Interviewer: The target is a DUF3223 domain-containing protein from Micrococcales: MSITINDESFPSQKAARARAGEILHRHPLMEPITGPDLDFVLALFLQHPRAHQKAGTGLRHFVVGNSLHGPVLNFFVVRTDGTYDDFSIKQCVAAAACNTDTKELR

The starting nanobody is: DVQLQESGGGLVQAGGSLRLSCAASGSTSPPRAMGWWRQAPGKEREFVARIFSSGSTGLADSVKGRFTISIDSAENTLALQMNRLKPEDTAVYYCFAYEDALYWGQGTQVTVSS

How does it sit?

Designer: Its three CDR loops and framework cover a largely helical surface around the target's Leu42 and Leu46. Numbering is sequential along each chain. The structures, and whether a mutation helps, harms or preserves binding, are computed rather than measured.

Interviewer: Binder Leu102 in CDR3 touches target Leu59, and their backbones hydrogen-bond. Can L102V be regarded as beneficial?

Designer: No, it is predicted to be very detrimental. No reliable pose emerges; shorter, beta-branched valine may fit this backbone pairing poorly.

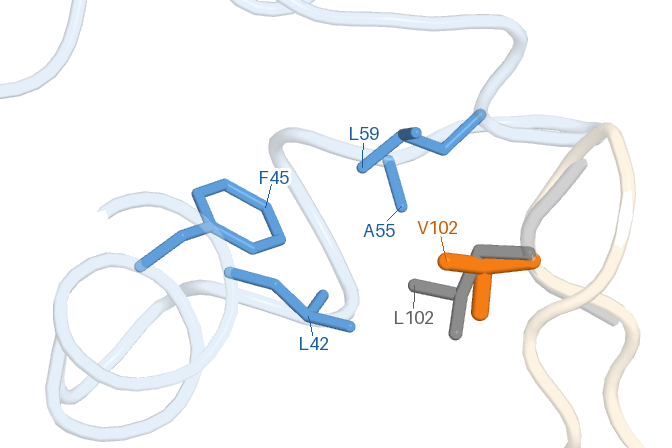
L102V near target Leu42 and Leu59, with the old side chain gray, the new orange and target residues blue. Throughout, dashed lines are the polar contacts of just the one model drawn; the discussion ignores those that don't recur across predictions.

Interviewer: Binder Phe52 touches target Leu42 and Ala43, binder Thr57 has no steady partner, and binder Phe96 meets target Leu46. Would F52L/T57D/F96Y disrupt binding?

Designer: Yes, predicted binding is severely disrupted. The nanobody cannot be placed confidently, and no single mutation can be blamed.

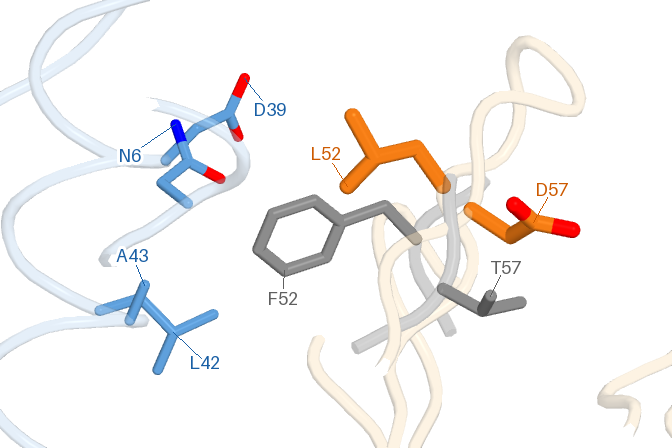
F52L/T57D near target Asp39, Leu42 and Ala43.

Interviewer: Binder Ala33 grazes target Leu42. Does A33Q/F52D/L102F, which also replaces those Phe52 and Leu102 contacts, render the binder less effective?

Designer: No, it is modelled as about equally effective, so the baseline stays. The pose shifts: binder Asp52 has no steady contact, while Phe102 reaches target Leu42, Leu59, Arg60 and Phe62. Gains may offset losses.

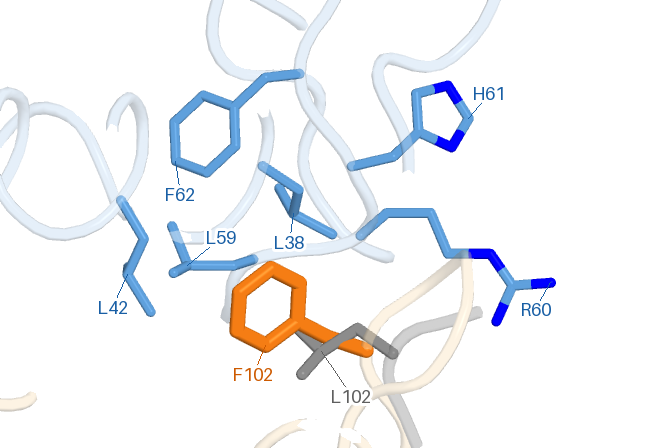
L102F near target Leu59 and Phe62, with the old binder laid onto the new pose.

Interviewer: Is F96S, removing the ring against target Leu46, beneficial?

Designer: No, it is expected to be highly detrimental. Placement becomes uncertain, and serine is probably too small and polar to cover that leucine.

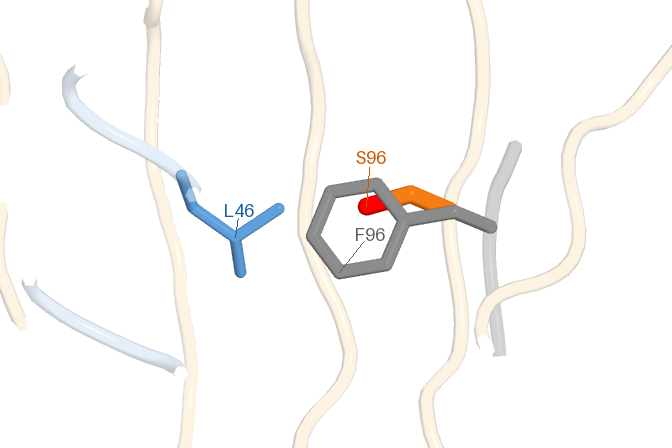
F96S beside target Leu46.

Interviewer: Would A33V, at the alanine grazing target Leu42, disrupt binding?

Designer: No, it enhances predicted binding and joins the baseline. Valine rests against that leucine, and binder Phe52 gains contact with target Asp39. The added nonpolar bulk probably fills a gap.

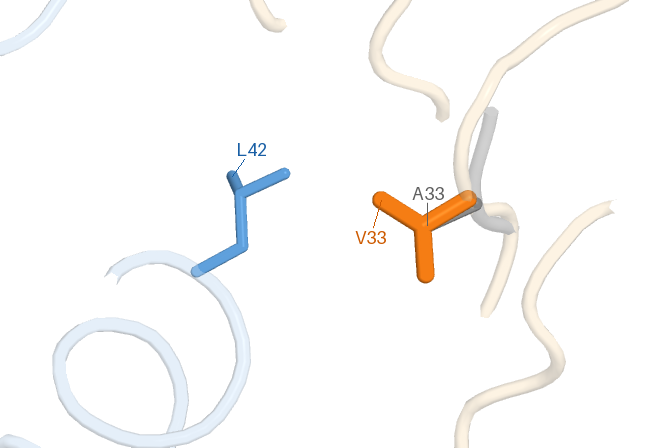
A33V beside target Leu42.

Interviewer: Binder Phe96 covers target Leu46, while binder Ala101 skims and Leu102 contacts the target's Leu59 region. Does F96M/A101T/L102V make the binder less effective?

Designer: Yes, far less, by prediction. It finds no dependable pose. L102V, harmful alone earlier, may be enough to explain that.

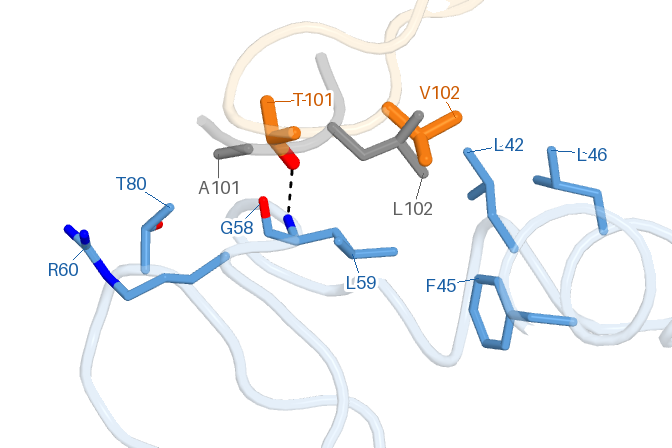
A101T/L102V near target Leu59, Arg60 and Thr80.

Interviewer: Arg32 in CDR1 hydrogen-bonds to the target's Gly35 backbone, touches its Leu38 and forms a salt bridge with its Asp39. Can R32A be considered beneficial?

Designer: No, the computed effect is strongly detrimental. No convincing pose remains, plausibly because alanine has neither arginine's charge nor its reach.

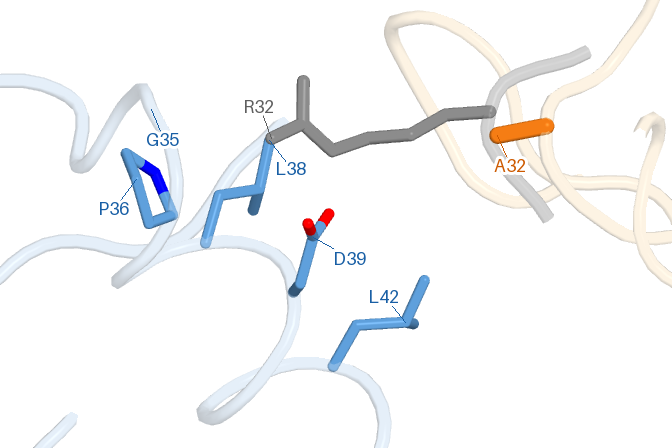
R32A near target Gly35, Leu38 and Asp39.

Interviewer: The binder's Gly58 and Leu59 lack steady contacts, and its Phe96 lies against target Leu46. Would G58A/L59I/F96Y disrupt binding?

Designer: No, modelled binding improves, and all three enter the baseline. Binder Tyr96 retains the leucine contact, Ala58 meets target Asp101, and Ile59 pairs backbones with target Thr100. Binder Arg50 also gains a salt bridge to that aspartate. Engaging the target's tail may explain the gain, though no mutation is isolated.

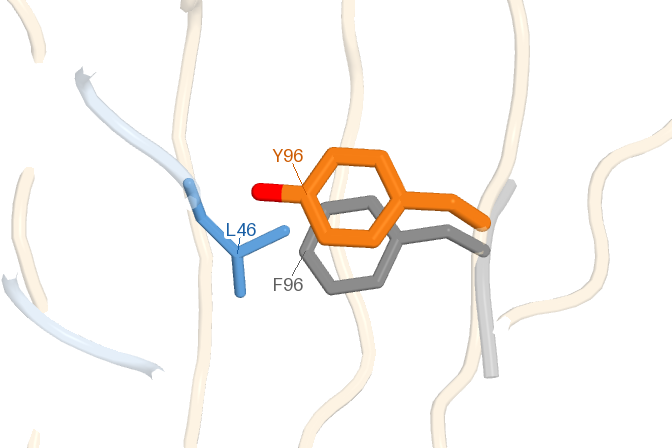
F96Y beside target Leu46.

Interviewer: Binder Phe52 now touches target Asp39, Leu42 and Ala43; binder Ala58 meets the tail; binder Ala101 brushes target Leu59 and Arg60. Does F52H/A58T/A101Y leave it less effective?

Designer: Yes, it is predicted to be much less effective. Without a trustworthy pose, contacts cannot say why.

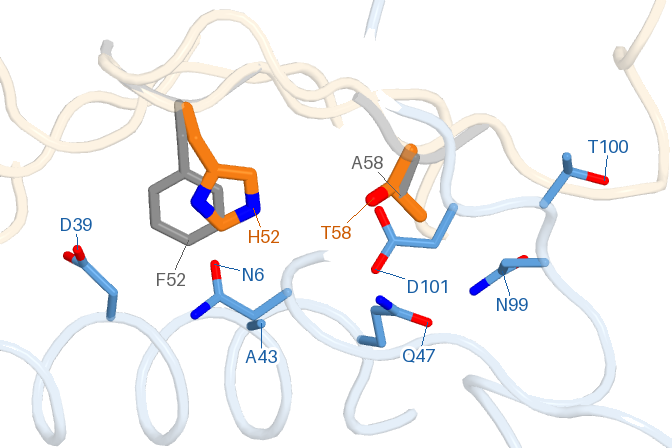
F52H/A58T laid onto the earlier pose, near target Ala43 and Asp101.

Interviewer: Is R32E, at the arginine paired with target Asp39, beneficial?

Designer: No, predicted binding is far worse. The complex is uncertain, and glutamate would likely repel the aspartate. Together with R32A, this suggests the positive charge matters.

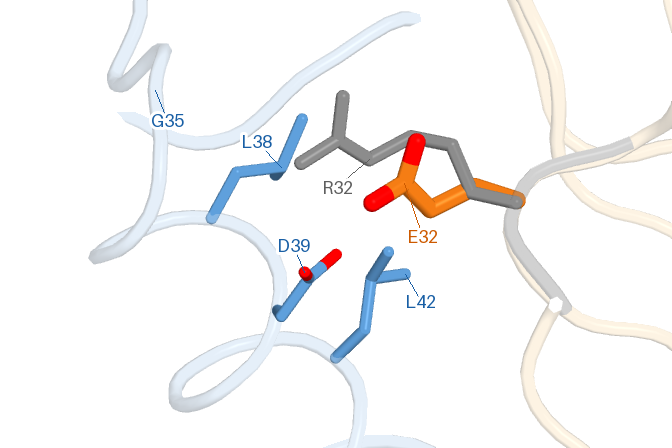
R32E laid onto the earlier pose, near target Leu38 and Asp39.

Interviewer: Tyr98 in CDR3 touches target Leu42 and hydrogen-bonds to the backbone of target Arg60. Would Y98W disrupt binding?

Designer: Yes, severe disruption is expected. No pose is dependable. Tryptophan remains aromatic, but is bulkier and lacks the hydroxyl that probably anchors tyrosine.

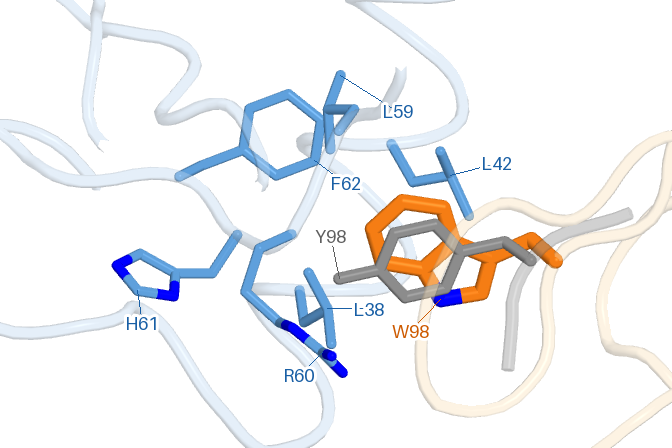
Y98W near target Leu42 and Arg60.

Interviewer: Arg50 in CDR2 has that salt bridge to target Asp101. Does R50Y render the binder less effective?

Designer: No, it is predicted to be far more effective, and becomes the baseline. Tyrosine lies against target Ala43, Leu46 and Gln47, hydrogen-bonding to Gln47 and the Ala43 backbone. Some tail bonds disappear, while binder Asp61 and Lys64 gain bonds to target Asn99. A ring seated on the helix seems worth more than a salt bridge to a possibly mobile tail.

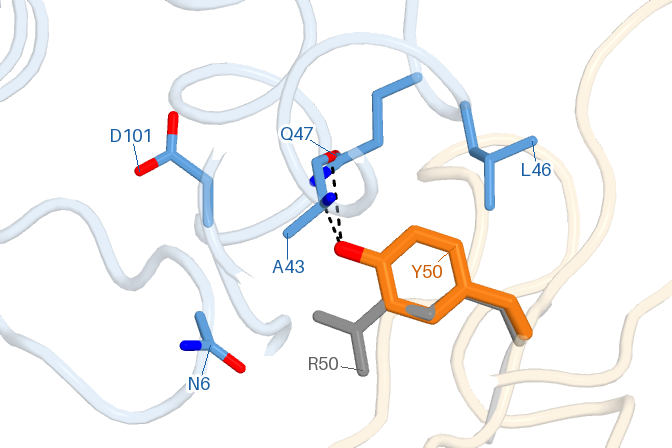
R50Y near target Ala43, Leu46, Gln47 and Asp101.

Interviewer: Can F52W, enlarging the ring against target Asp39, Leu42 and Ala43, be regarded as beneficial?

Designer: No, it is modelled as very detrimental. Tryptophan keeps those contacts and adds target Asn6, but binder Tyr50 loses its backbone bond and binder Arg32 leaves target Leu42. The larger ring may unsettle its neighbours, though the contacts hardly explain so large a drop.

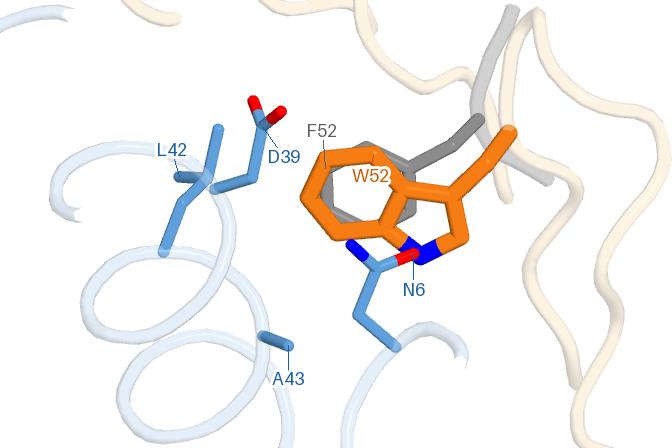
F52W near target Asn6, Asp39, Leu42 and Ala43.

Interviewer: Binder Ile59 now only brushes target Asn99. Would I59H disrupt binding?

Designer: No, predicted binding looks undisturbed, and the baseline keeps isoleucine. Histidine makes the same glancing contact, suggesting a peripheral position.

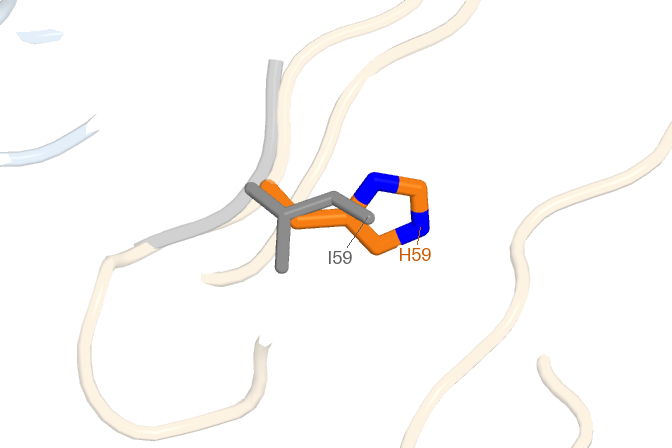
I59H, with no target residue close enough to draw.

Interviewer: Does Y98P, at the tyrosine spanning target Leu42 and Arg60, make the binder less effective?

Designer: Yes, far less in the predictions. Its placement is unresolved. Proline cannot supply that hydrogen bond and may distort CDR3.

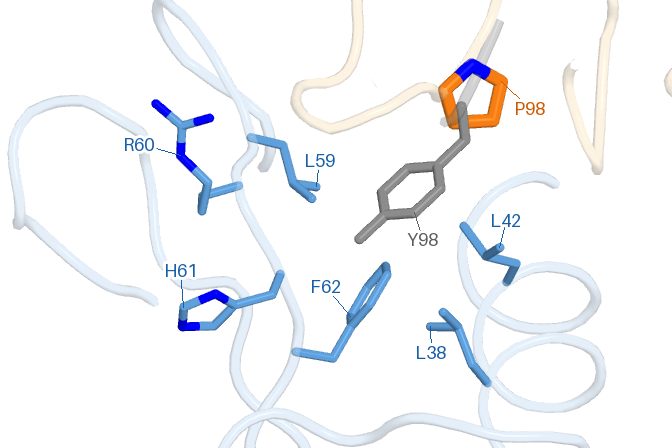
Y98P laid onto the earlier pose, near target Leu42 and Arg60.

Interviewer: Binder Val33 now touches target Leu46, binder Phe52 the same helix, and binder Leu102 target Leu59. Is V33S/F52V/L102M beneficial?

Designer: No, it is computed to be highly detrimental. No clear pose forms. Shrinking two hydrophobic side chains may uncover the helix, but the three effects cannot be separated.

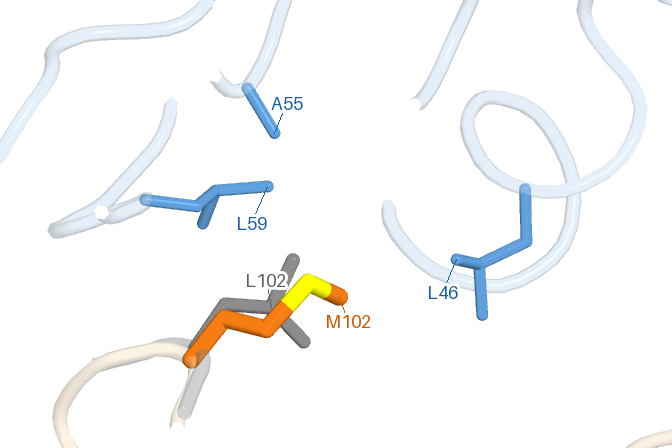
L102M near target Leu46, Ala55 and Leu59.

Interviewer: Would Y96N, replacing the ring on target Leu46, disrupt binding?

Designer: Yes, predicted binding falls sharply. Asparagine makes no steady contact, and binder Trp104 loses target Ala55, Thr57 and Gly58. Considering F96S too, a ring here probably covers the leucine and supports the neighbouring interface.

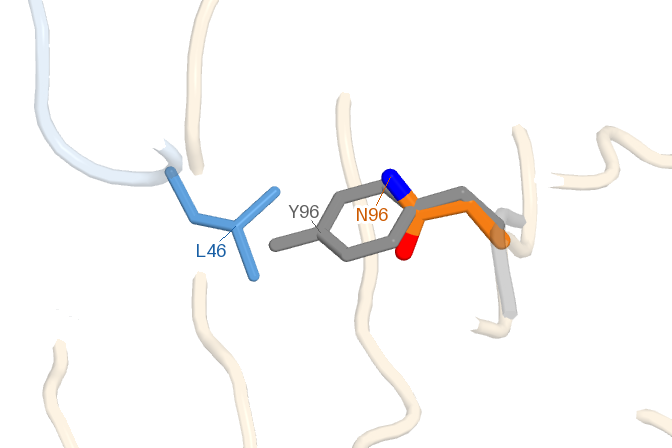
Y96N beside target Leu46.

Interviewer: Binder Arg32 and Phe52 hold the helix around target Asp39, and binder Ser56 hydrogen-bonds to target Asp7. Does R32S/F52L/S56R render it less effective?

Designer: Yes, it is expected to be less effective. Binder Arg56 forms a salt bridge with target Asp7, but Ser32 only skims the helix and Leu52 contacts target Asn6 instead. The new edge contacts apparently cannot repay those losses.

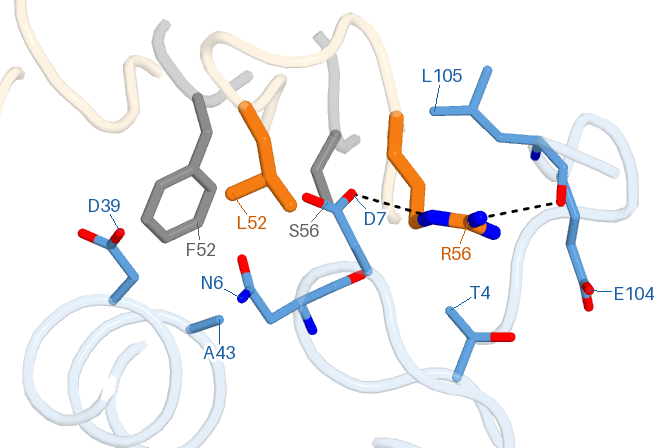
F52L/S56R near target Thr4, Asn6 and Asp7.

Interviewer: Can Y98I, again at the contact with target Leu42 and Arg60, be considered beneficial?

Designer: No, a large loss is predicted. The pose is unreliable, suggesting that hydrophobicity alone cannot replace tyrosine's shape and hydroxyl.

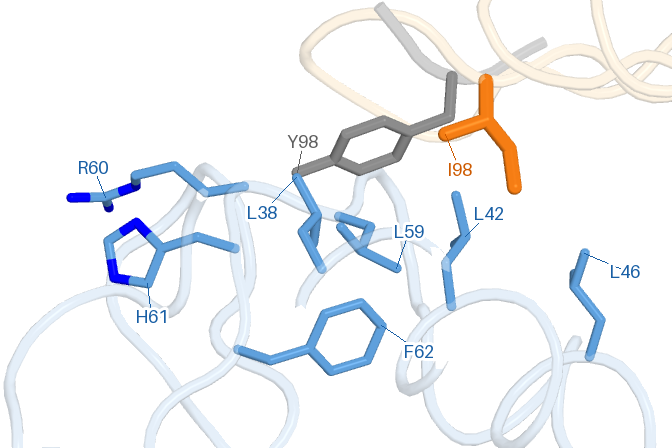
Y98I near target Leu42, Arg60 and Phe62.

Interviewer: Which design comes out best?

Designer: The one carrying A33V/R50Y/G58A/L59I/F96Y, with a confidently modelled interface and far better predicted binding than the start: DVQLQESGGGLVQAGGSLRLSCAASGSTSPPRVMGWWRQAPGKEREFVAYIFSSGSTAIADSVKGRFTISIDSAENTLALQMNRLKPEDTAVYYCYAYEDALYWGQGTQVTVSS

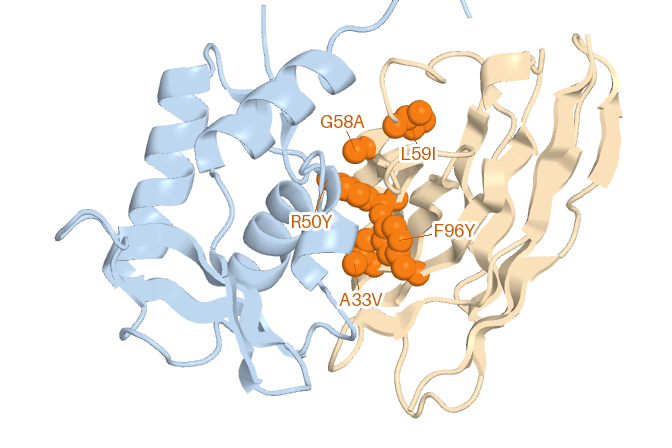
The final complex, target pale blue and binder pale orange, with mutated side chains as orange spheres.

Interviewer: What does this target want from a binder?

Designer: The predictions favor hydrophobic cover over the target's Leu42, Ala43 and Leu46, secured by polar bonds. On the binder, that means valine at 33, phenylalanine at 52, an aromatic ring at 96, and tyrosines at 50 and 98 that both pack and hydrogen-bond. Binder Arg32 supplies the charge for target Asp39, and binder Leu102 pairs backbones with target Leu59. The framework's Trp37, Arg45 and Trp104 hold the region around target His52.

They disfavor removing or reversing the charge at binder position 32, small polar residues at 96, replacing Tyr98, tryptophan at 52 and valine at 102. Fit along the central helix appears to matter more than extra contacts at the edge.